# Designing a nanobody against glucose-1-phosphate cytidylyltransferase

The chemical problem at this site on glucose-1-phosphate cytidylyltransferase is one of mixed character. Its helices and loops present leucine, phenylalanine and proline side chains alongside charged aspartates and arginines. A binder has to cover nonpolar surface without stranding polar groups, which pay a price whenever they lose water and find no partner. All structures and binding outcomes described here are computed predictions, and none comes from an experiment.

Target sequence: MTTRLPVVILCGGKGTRLREETEFRPKPMILVGGRPLIWHIMKLYAHFGFTDFMLCLGYKGELIREYFFNYDWNHSDILLELGSKRVTRLRNSSRDEQNWRLWLIDTGQETFTGGRLKRLAPYLAESGSDLFFATYGDGVANIDIPSLLAFHLRHGKLATVTAVRPASRFGELGIEDGFVRHFQEKPQTSAGWINGGFFVLHRKVLDLIGGDETSFESEPLQQLSAMGELAVYCHEGFWQCMDTYRELELLNHLYSTGEVPWKVWE

Starting nanobody, 118 residues: QVQLQESGGGLVQPGGSLRLSCAASGSISNLLMIGWYRQVPGKERELVATILINGITNFADSARGRFTISRGNAKNTVYLQMNNLKPEDTAVYYCWSVDRWDVTKQTWGQGTQVTVSS

Backbone model:
């Protein structure tokens, strides 16, 4: 049983800083630990029972459609009888994804982030909730989604954005006279907070979006801030975007060591 | 319209334990989540712990490892077990819930005082 609170994921961009990978697939389909990045993002929300996903498709969106269309068969042992074309599932590889519902929405090739959200208006209106989650298709985190929702409900504003500080996984050494005096694994806490995604939005926010050429991060967020309607949820835990090859290497390294900081499920 | 009633507060020595109860007027299966906030005089309420309808629990950093949250045998009660209490845990503890069908509807209890005397 799931709450009807949609999770919108912006999947339409080209990801030009990873051109060697994105020449063949959209950024959310780049593999981390053998699974697409978008799968990791969806697993976070699903762990907390939010399994209604609205995927804003654009660049090479057909590959996202194909991945989920073939999901059951690619992740289950099957008996296929070629003559009859009968398929029998032999084992369950996962039960968590059985309850996922996906809206796979073409939001246009040239559409900006705000425009993609605005194109979802009819589907969001039909969801039965005035609130929805939204995030980018390129960042993983261990955000406590229920605490984020509770924060939003407490202040009652139209929008909450999750703020993060970029993390260093290698730590810092404080060295004096050839000895280590300090080792710090956490990012610099006094560095600036940045937009980490993982929004909670009221549907009325869509009225601030002019159209397809509107970036959500520009005029709409600026207007929400000026209205006093944009709250900030400060996330001190793990967050990492995947926008460069080095960041992709980092995520795969973390996965390979068995220390997967964003893996809240299991 | 659900109503929440807290009980189990009181005075305890540092290192001691308390168990708070929150009784809902109806079944908690009608709630998306239910949990506890606490408020120290002069400060804003802070989230302490939640339990979702699917059983997943969450804790503030100050509570993690010392507190647990659970549902009672009756379908209308949630407990907060507080162990290894510290003077910093002194506050009014409020039960709080979010409706399952309209996540914008919240309900607060009246509060119960917890005092950890040094």
């Amino acid at each position: 049983m799931t709450t009807r609170l949609p999770v919108v994921i912006l999947c339409g961009g080209k990801g030009t800083r990873l051109r060697e990978e994105t020449e063949f697939r959209p950024k959310p389909m780049i593999l981390v630990g053998g699974r697409p990045l978008i799968w990791h993002i969806m697993k976070l929300y699903a762990h907390f029972g939010f399994t209604d996903f609205m995927l804003c498709l654009g660049y090479k969106g057909e590959l996202i459609r194909e991945y989920f269309f073939n999901y059951d068969w690619n992740h289950s042992d099957i008996l296929l009888e070629l003559g009859s074309k009968r398929v029998t599932r032999l084992r369950n590889s996962s039960r968590d994804e059985q309850n996922w519902r996906l809206w796979l929405i073409d939001t246009g090739q040239e559409t900006f982030t705000g425009g993609r959200l605005k194109r979802l208006a009819p589907y969001l209106a039909e969801s039965g909730s005035d609130l929805f989650f939204a995030t980018y298709g390129d960042g993983v985190a261990n955000i406590d989604i229920p605490s984020l929702l509770a924060f939003h409900l407490r202040h009652g504003k139209l929008a909450t954005v999750t703020a993060v500080r970029p993390a260093s996984r290698f730590g810092e050494l404080g060295i004096e006279d050839g000895f280590v005096r300090h080792f710090q694994e956490k990012p610099q806490t006094s560095a600036g907070w940045i937009n980490g995604g993982f929004f909670v939005l009221h549907r009325k926010v869509l009225d601030l979006i002019g159209g397809d050429e509107t970036s959500f991060e520009s005029e709409p967020l600026q207007q929400l801030s000026a209205m006093g309607e944009l709250a900030v949820y400060c996330h001190e835990g793990f967050w990492q975007c995947m926008d460069t090859y080095r960041e992709l290497e980092l995520l795969n390294h973390l996965y390979s060591t068995g220390e997967v900081p964003w893996k809240v499920w299991e | 319209q659900v109503q929440l009633q807290e009980s189990g507060g009181g005075l305890v020595q540092p290192g001691g334990s308390l168990r708070l109860s929150c009784a809902a007027s109806g079944s908690i299966s009608n709630l998306l989540m239910i949990g506890w906030y606490r408020q120290v005089p002069g400060k804003e309420r802070e989230l302490v712990a939640t339990i979702l309808i699917n059983g997943i629990t969450n804790f503030a950093d100050s509570a993690r490892g010392r507190f647990t949250i659970s549902r009672g045998n009756a379908k209308n009660t949630v407990y907060l077990q507080m162990n290894n209490l510290k003077p910093e845990d002194t506050a009014v503890y409020y039960c709080w819930s979010v409706d399952r069908w309209d996540v914008t509807k919240q309900t607060w209890g009246q509060g119960t005082q917890v005092t950890v005397s040094s």

Residues are numbered sequentially along each chain, not by an antibody numbering scheme. The binder's three variable loops are CDR1, CDR2 and CDR3. Every substitution is in the binder, and each mutant is compared with the working design, meaning the best one so far.

## Val103 to Asp

What happens when Val103, in CDR3, becomes Asp?

Result: The substitution is predicted to impair binding greatly. Valine rests against the target's Leu5 and Leu131, whereas the mutant has no reliably modelled binding position. A carboxylate beside these leucines would probably shed water with nothing to compensate for it. Val103 stays.

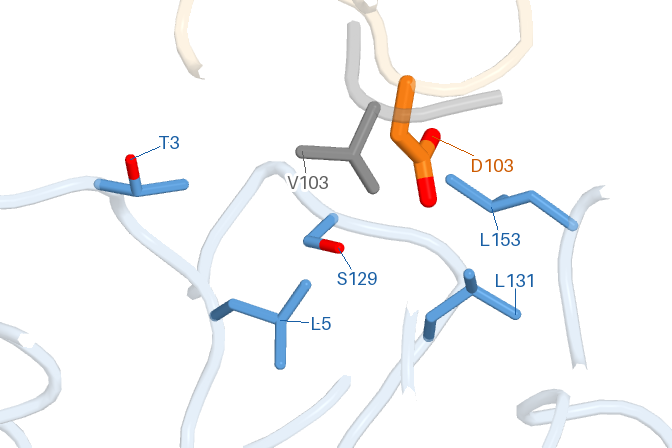
Val103 to Asp, overlaid on the earlier design's pose, with the old side chain gray, the new one orange and target residues, including Leu5 and Leu131, blue. Here and below, any dashes link polar atoms that lie close in one sampled model; the text follows the consensus of the predictions, so the two can differ.

## Asn58 to Tyr

How does the design respond to Tyr in place of Asn58, in CDR2?

Result: Binding is predicted to be severely impaired. Asparagine lies against the target's Asp144 and Pro146, but with tyrosine no dependable complex emerges. The aromatic ring may need more room than this spot offers. The working design keeps Asn58.

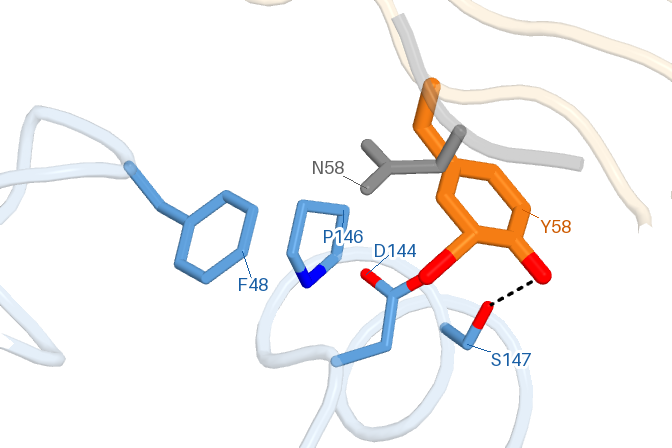
Asn58 to Tyr, with target residues Phe48, Asp144, Pro146 and Ser147.

## Leu31 to Phe and Thr50 to Val

What follows from changing Leu31 to Phe in CDR1 together with Thr50 to Val in CDR2?

Result: The pair is predicted to improve binding. Neither residue at position 31 makes a lasting contact with the target. Thr50 has none either, while Val50 just grazes the target's Pro146. Nearby, the binder's Ile56 gains contact with the target's His47, and the binder's Asn58 switches from simply resting against the target's Asp144 to hydrogen bonding with it.

Valine resembles threonine in shape but has a methyl group in place of the hydroxyl, which may suit a proline neighbour and help CDR2 settle. Neither substitution is tested alone, however, so the credit cannot be divided. Both enter the working design.

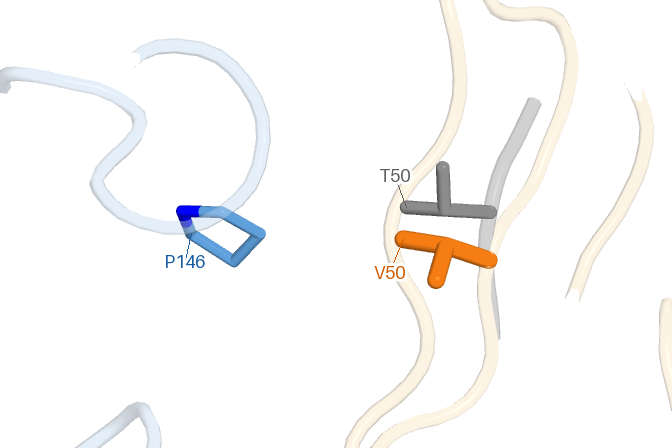
Thr50 to Val, with the target's Pro146.

## Leu32 to Asp and Met33 to Arg

What is the effect of changing Leu32 to Asp and Met33 to Arg, both in CDR1?

Result: Together they are predicted to impair binding drastically. In the working design, Leu32 meets the target's Thr3 and Phe50, and Met33 covers its Pro146 and Leu149. The mutant cannot be placed on the target with confidence. Putting charges against this largely nonpolar surface is a plausible cause, though either substitution or both could be responsible. Neither is kept.

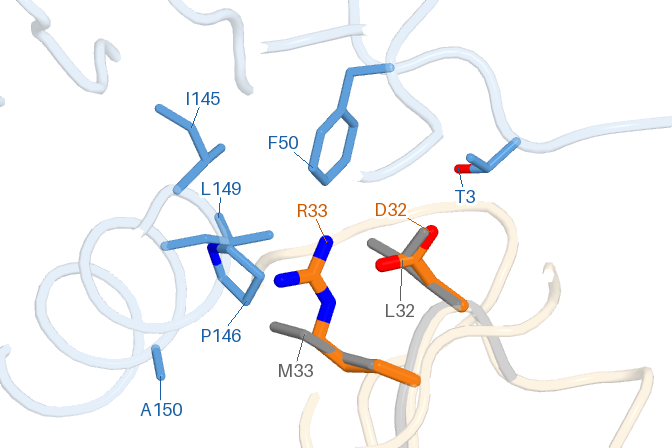
Leu32 to Asp and Met33 to Arg, overlaid on the earlier pose, with target residues including Thr3, Phe50, Pro146 and Leu149.

## Asn58 to His

How does the design fare with Asn58 changed to His?

Result: This mutant is predicted to impair binding sharply. Asn58 now hydrogen bonds to the target's Asp144, and with histidine the modelled arrangement becomes uncertain. Histidine can also donate a hydrogen bond, so that ability alone seems insufficient. As with tyrosine, the ring may be too bulky. The substitution is dropped.

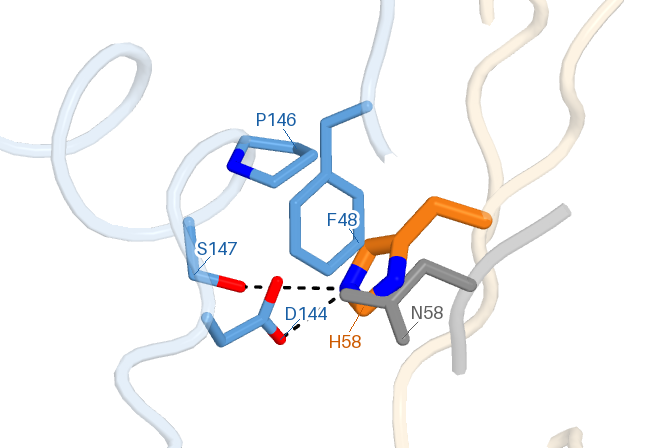
Asn58 to His, with target residues Phe48, Asp144, Pro146 and Ser147.

## Val98 to Ile

What does changing Val98 to Ile do in CDR3?

Result: It is predicted to impair binding. Valine touches the target's Leu153, and isoleucine reaches its Leu149 as well. The binder's Glu44 also gains a salt bridge to the target's Arg154, but the binder's Ile56 loses the target's His47. The contacts do not clearly explain the decline, although the extra carbon may nudge the binder out of its best fit. Added contacts need not make a better design, and Val98 remains.

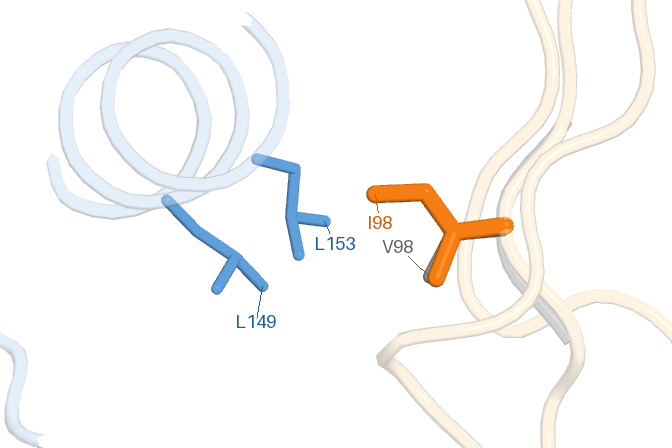
Val98 to Ile, with the target's Leu149 and Leu153.

## Asn58 to Leu and Gln106 to Tyr

What comes of combining Asn58 to Leu in CDR2 with Gln106 to Tyr in CDR3?

Result: A large impairment of binding is predicted. Asn58 hydrogen bonds to the target's Asp144, while Gln106 lies along the target's Leu153 and hydrogen bonds to its backbone. The mutant yields no trustworthy pose. Leucine's side chain cannot hydrogen bond, and tyrosine holds its hydroxyl far from where glutamine holds its amide, so both polar links may be lost. Their separate effects are unknown, and both substitutions are set aside.

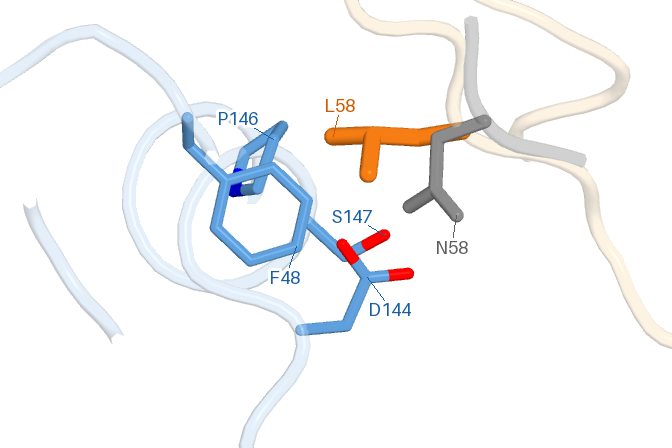
Asn58 to Leu, overlaid on the earlier pose, with target residues Phe48, Asp144, Pro146 and Ser147.

## Arg100 to Leu

Where does replacing Arg100 with Leu, in CDR3, leave the design?

Result: The change is predicted to impair binding. Arginine brushes Met1, Thr2 and Thr3 at the start of the target chain. Leucine skims only Thr3, and the binder's Leu32 loses its own contact with that residue. A long, charged side chain may suit this edge of the site better than a shorter, greasy one, though such light contacts are weak evidence. Arg100 is retained.

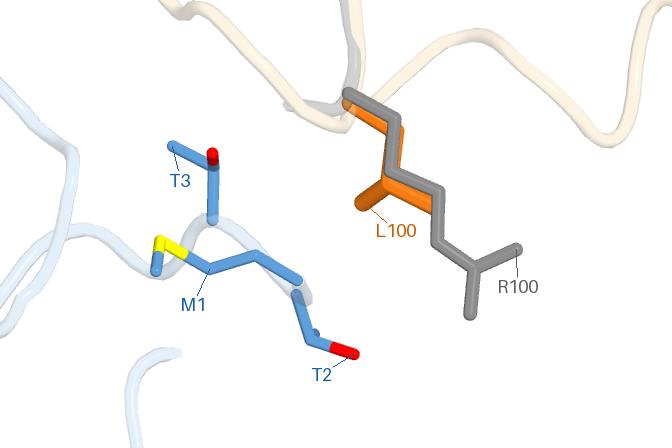
Arg100 to Leu, with the target's Met1, Thr2 and Thr3.

## Leu32 to Trp

What happens when Leu32, in CDR1, becomes Trp?

Result: Tryptophan is predicted to impair binding severely. Leucine fits against the target's Thr3 and Phe50, but the mutant has no convincing position on the target. Tryptophan is also hydrophobic, which suggests that size and shape matter here as well as nonpolar character. Leu32 stays.

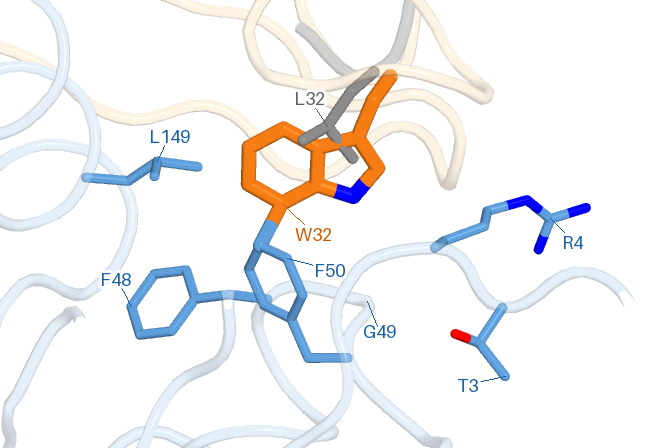
Leu32 to Trp, with target residues including Thr3, Phe48, Phe50 and Leu149.

## Met33 to Asp

How does the design respond when Met33, in CDR1, becomes Asp?

Result: Binding is predicted to be greatly impaired. Methionine's flexible side chain lies over the target's Pro146 and Leu149, and with aspartate the complex cannot be modelled reliably. A short, charged group probably covers this nonpolar patch poorly and is costly to bury. That reading also fits the earlier mutant carrying Arg33, although position 32 changes there too. Met33 is kept.

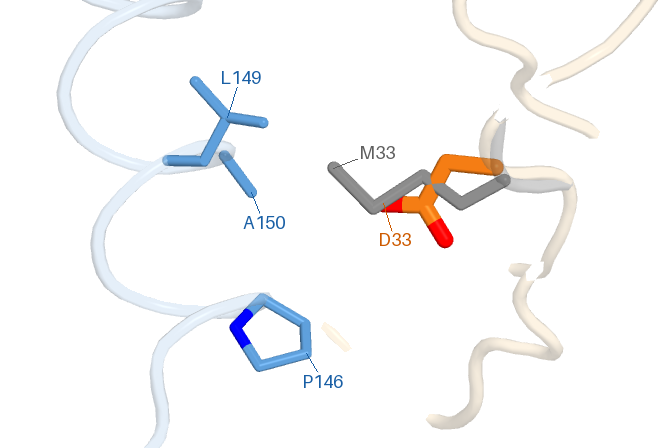
Met33 to Asp, overlaid on the earlier pose, with the target's Pro146, Leu149 and Ala150.

## Asp102 to Arg

What is the effect of changing Asp102 to Arg in CDR3?

Result: This charge reversal is predicted to improve binding. Neither side chain touches the target consistently, and the binder's Ile56 loses contact with the target's His47, so direct contacts do not account for the gain. One possibility is a longer-range electrostatic effect, since the target's nearby Asp130 would repel aspartate and attract arginine. Arg102 joins the working design.

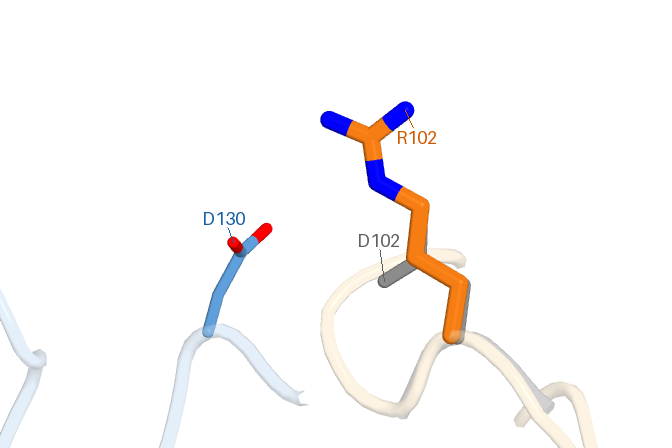
Asp102 to Arg, with the target's Asp130.

## Trp101 to Tyr

How does the design fare with Tyr in place of Trp101, in CDR3?

Result: The swap is predicted to leave binding essentially unchanged. Both rings lie against the target's Arg4. Aromatic faces generally pair well with arginine, and either ring appears adequate here. With no clear gain, the working design keeps Trp101.

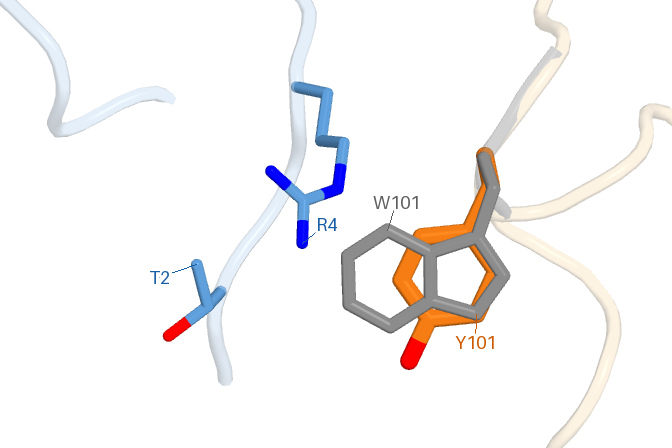
Trp101 to Tyr, with the target's Thr2 and Arg4.

## Gln106 to Trp

What follows from changing Gln106 to Trp in CDR3?

Result: The mutant is predicted to impair binding markedly. Glutamine both contacts the target's Leu153 and hydrogen bonds to its backbone, whereas tryptophan leaves the binder without a well-defined placement. A rigid ring probably cannot reproduce the geometry of the slender amide side chain. The earlier mutant with Tyr106 agrees with this, though it also carries Leu58. Gln106 remains.

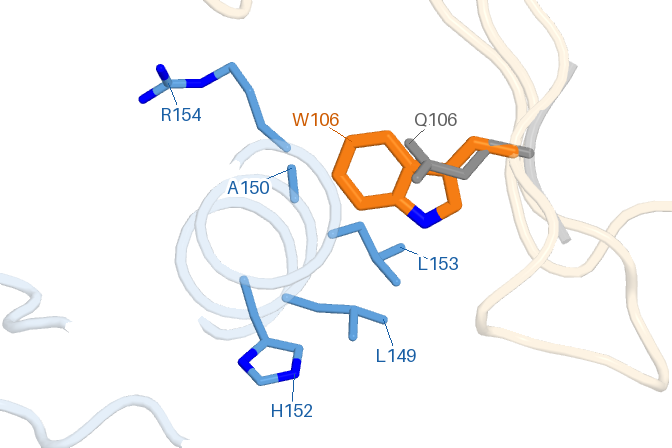
Gln106 to Trp, overlaid on the earlier pose, with target residues including Leu149, Leu153 and Arg154.

## Asn58 to Ser

What does changing Asn58 to Ser do in CDR2?

Result: Serine is predicted to improve binding. It keeps the hydrogen bond to the target's Asp144 and also sits against its Pro146. Elsewhere, the binder's Met33, Leu47 and Ile56 gain contact with the target's Pro146, Ser147 and His47, respectively. A smaller hydrogen-bond donor may let the surfaces approach more closely. This fits the poor outcomes with the larger Tyr and His, and with Leu in its double mutant. Ser58 is carried forward.

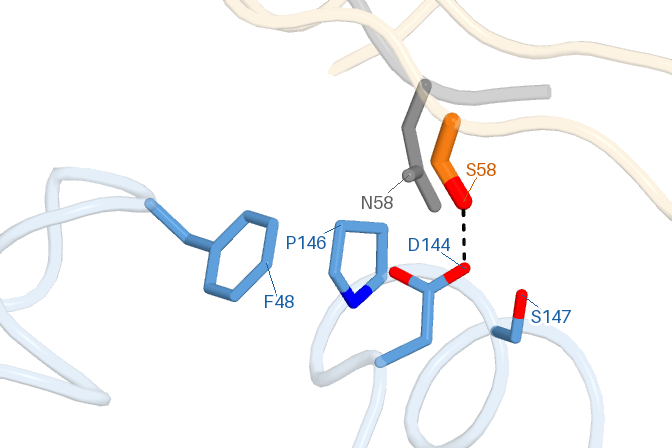
Asn58 to Ser, with target residues Phe48, Asp144, Pro146 and Ser147.

## The resulting design

The best design overall combines Leu31 to Phe, Thr50 to Val, Asn58 to Ser and Asp102 to Arg. It is predicted to improve binding greatly over the starting nanobody, and its interface is modelled with confidence.

Final sequence: QVQLQESGGGLVQPGGSLRLSCAASGSISNFLMIGWYRQVPGKERELVAVILINGITSFADSARGRFTISRGNAKNTVYLQMNNLKPEDTAVYYCWSVDRWRVTKQTWGQGTQVTVSS

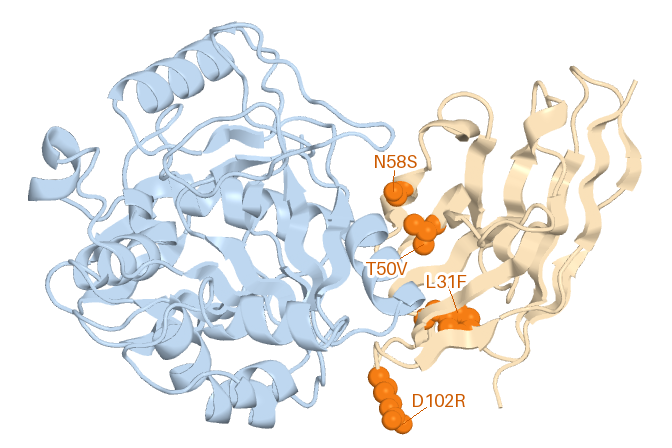
The whole final complex, with the target pale blue, the binder pale orange and the side chains that differ from the start as orange spheres.

## What this target wants from a binder

The predictions favor moderately sized nonpolar side chains over the target's hydrophobic surface. The binder's Leu32 meets the target's Phe50, Met33 covers its Pro146, Leu149 and Ala150, Val98 meets its Leu153, and Val103 lies against its Leu5 and Leu131. The binder's Leu47, Leu52, Asn54, Ile56, Trp96 and Thr104 complete the modelled interface, but their preferences are untested.

The favored polar links are precise: a small donor, serine, at binder position 58 for the target's Asp144, and glutamine at binder position 106 for the backbone of the target's Leu153. At the margins of the binder's interface, the predictions favor arginine at 100 and 102, accept tryptophan or tyrosine at 101, and support Phe31 with Val50 as a pair.

They argue against aspartate at binder positions 33 and 103, against bulky rings at 32, 58 and 106, and against even the small step from valine to isoleucine at 98.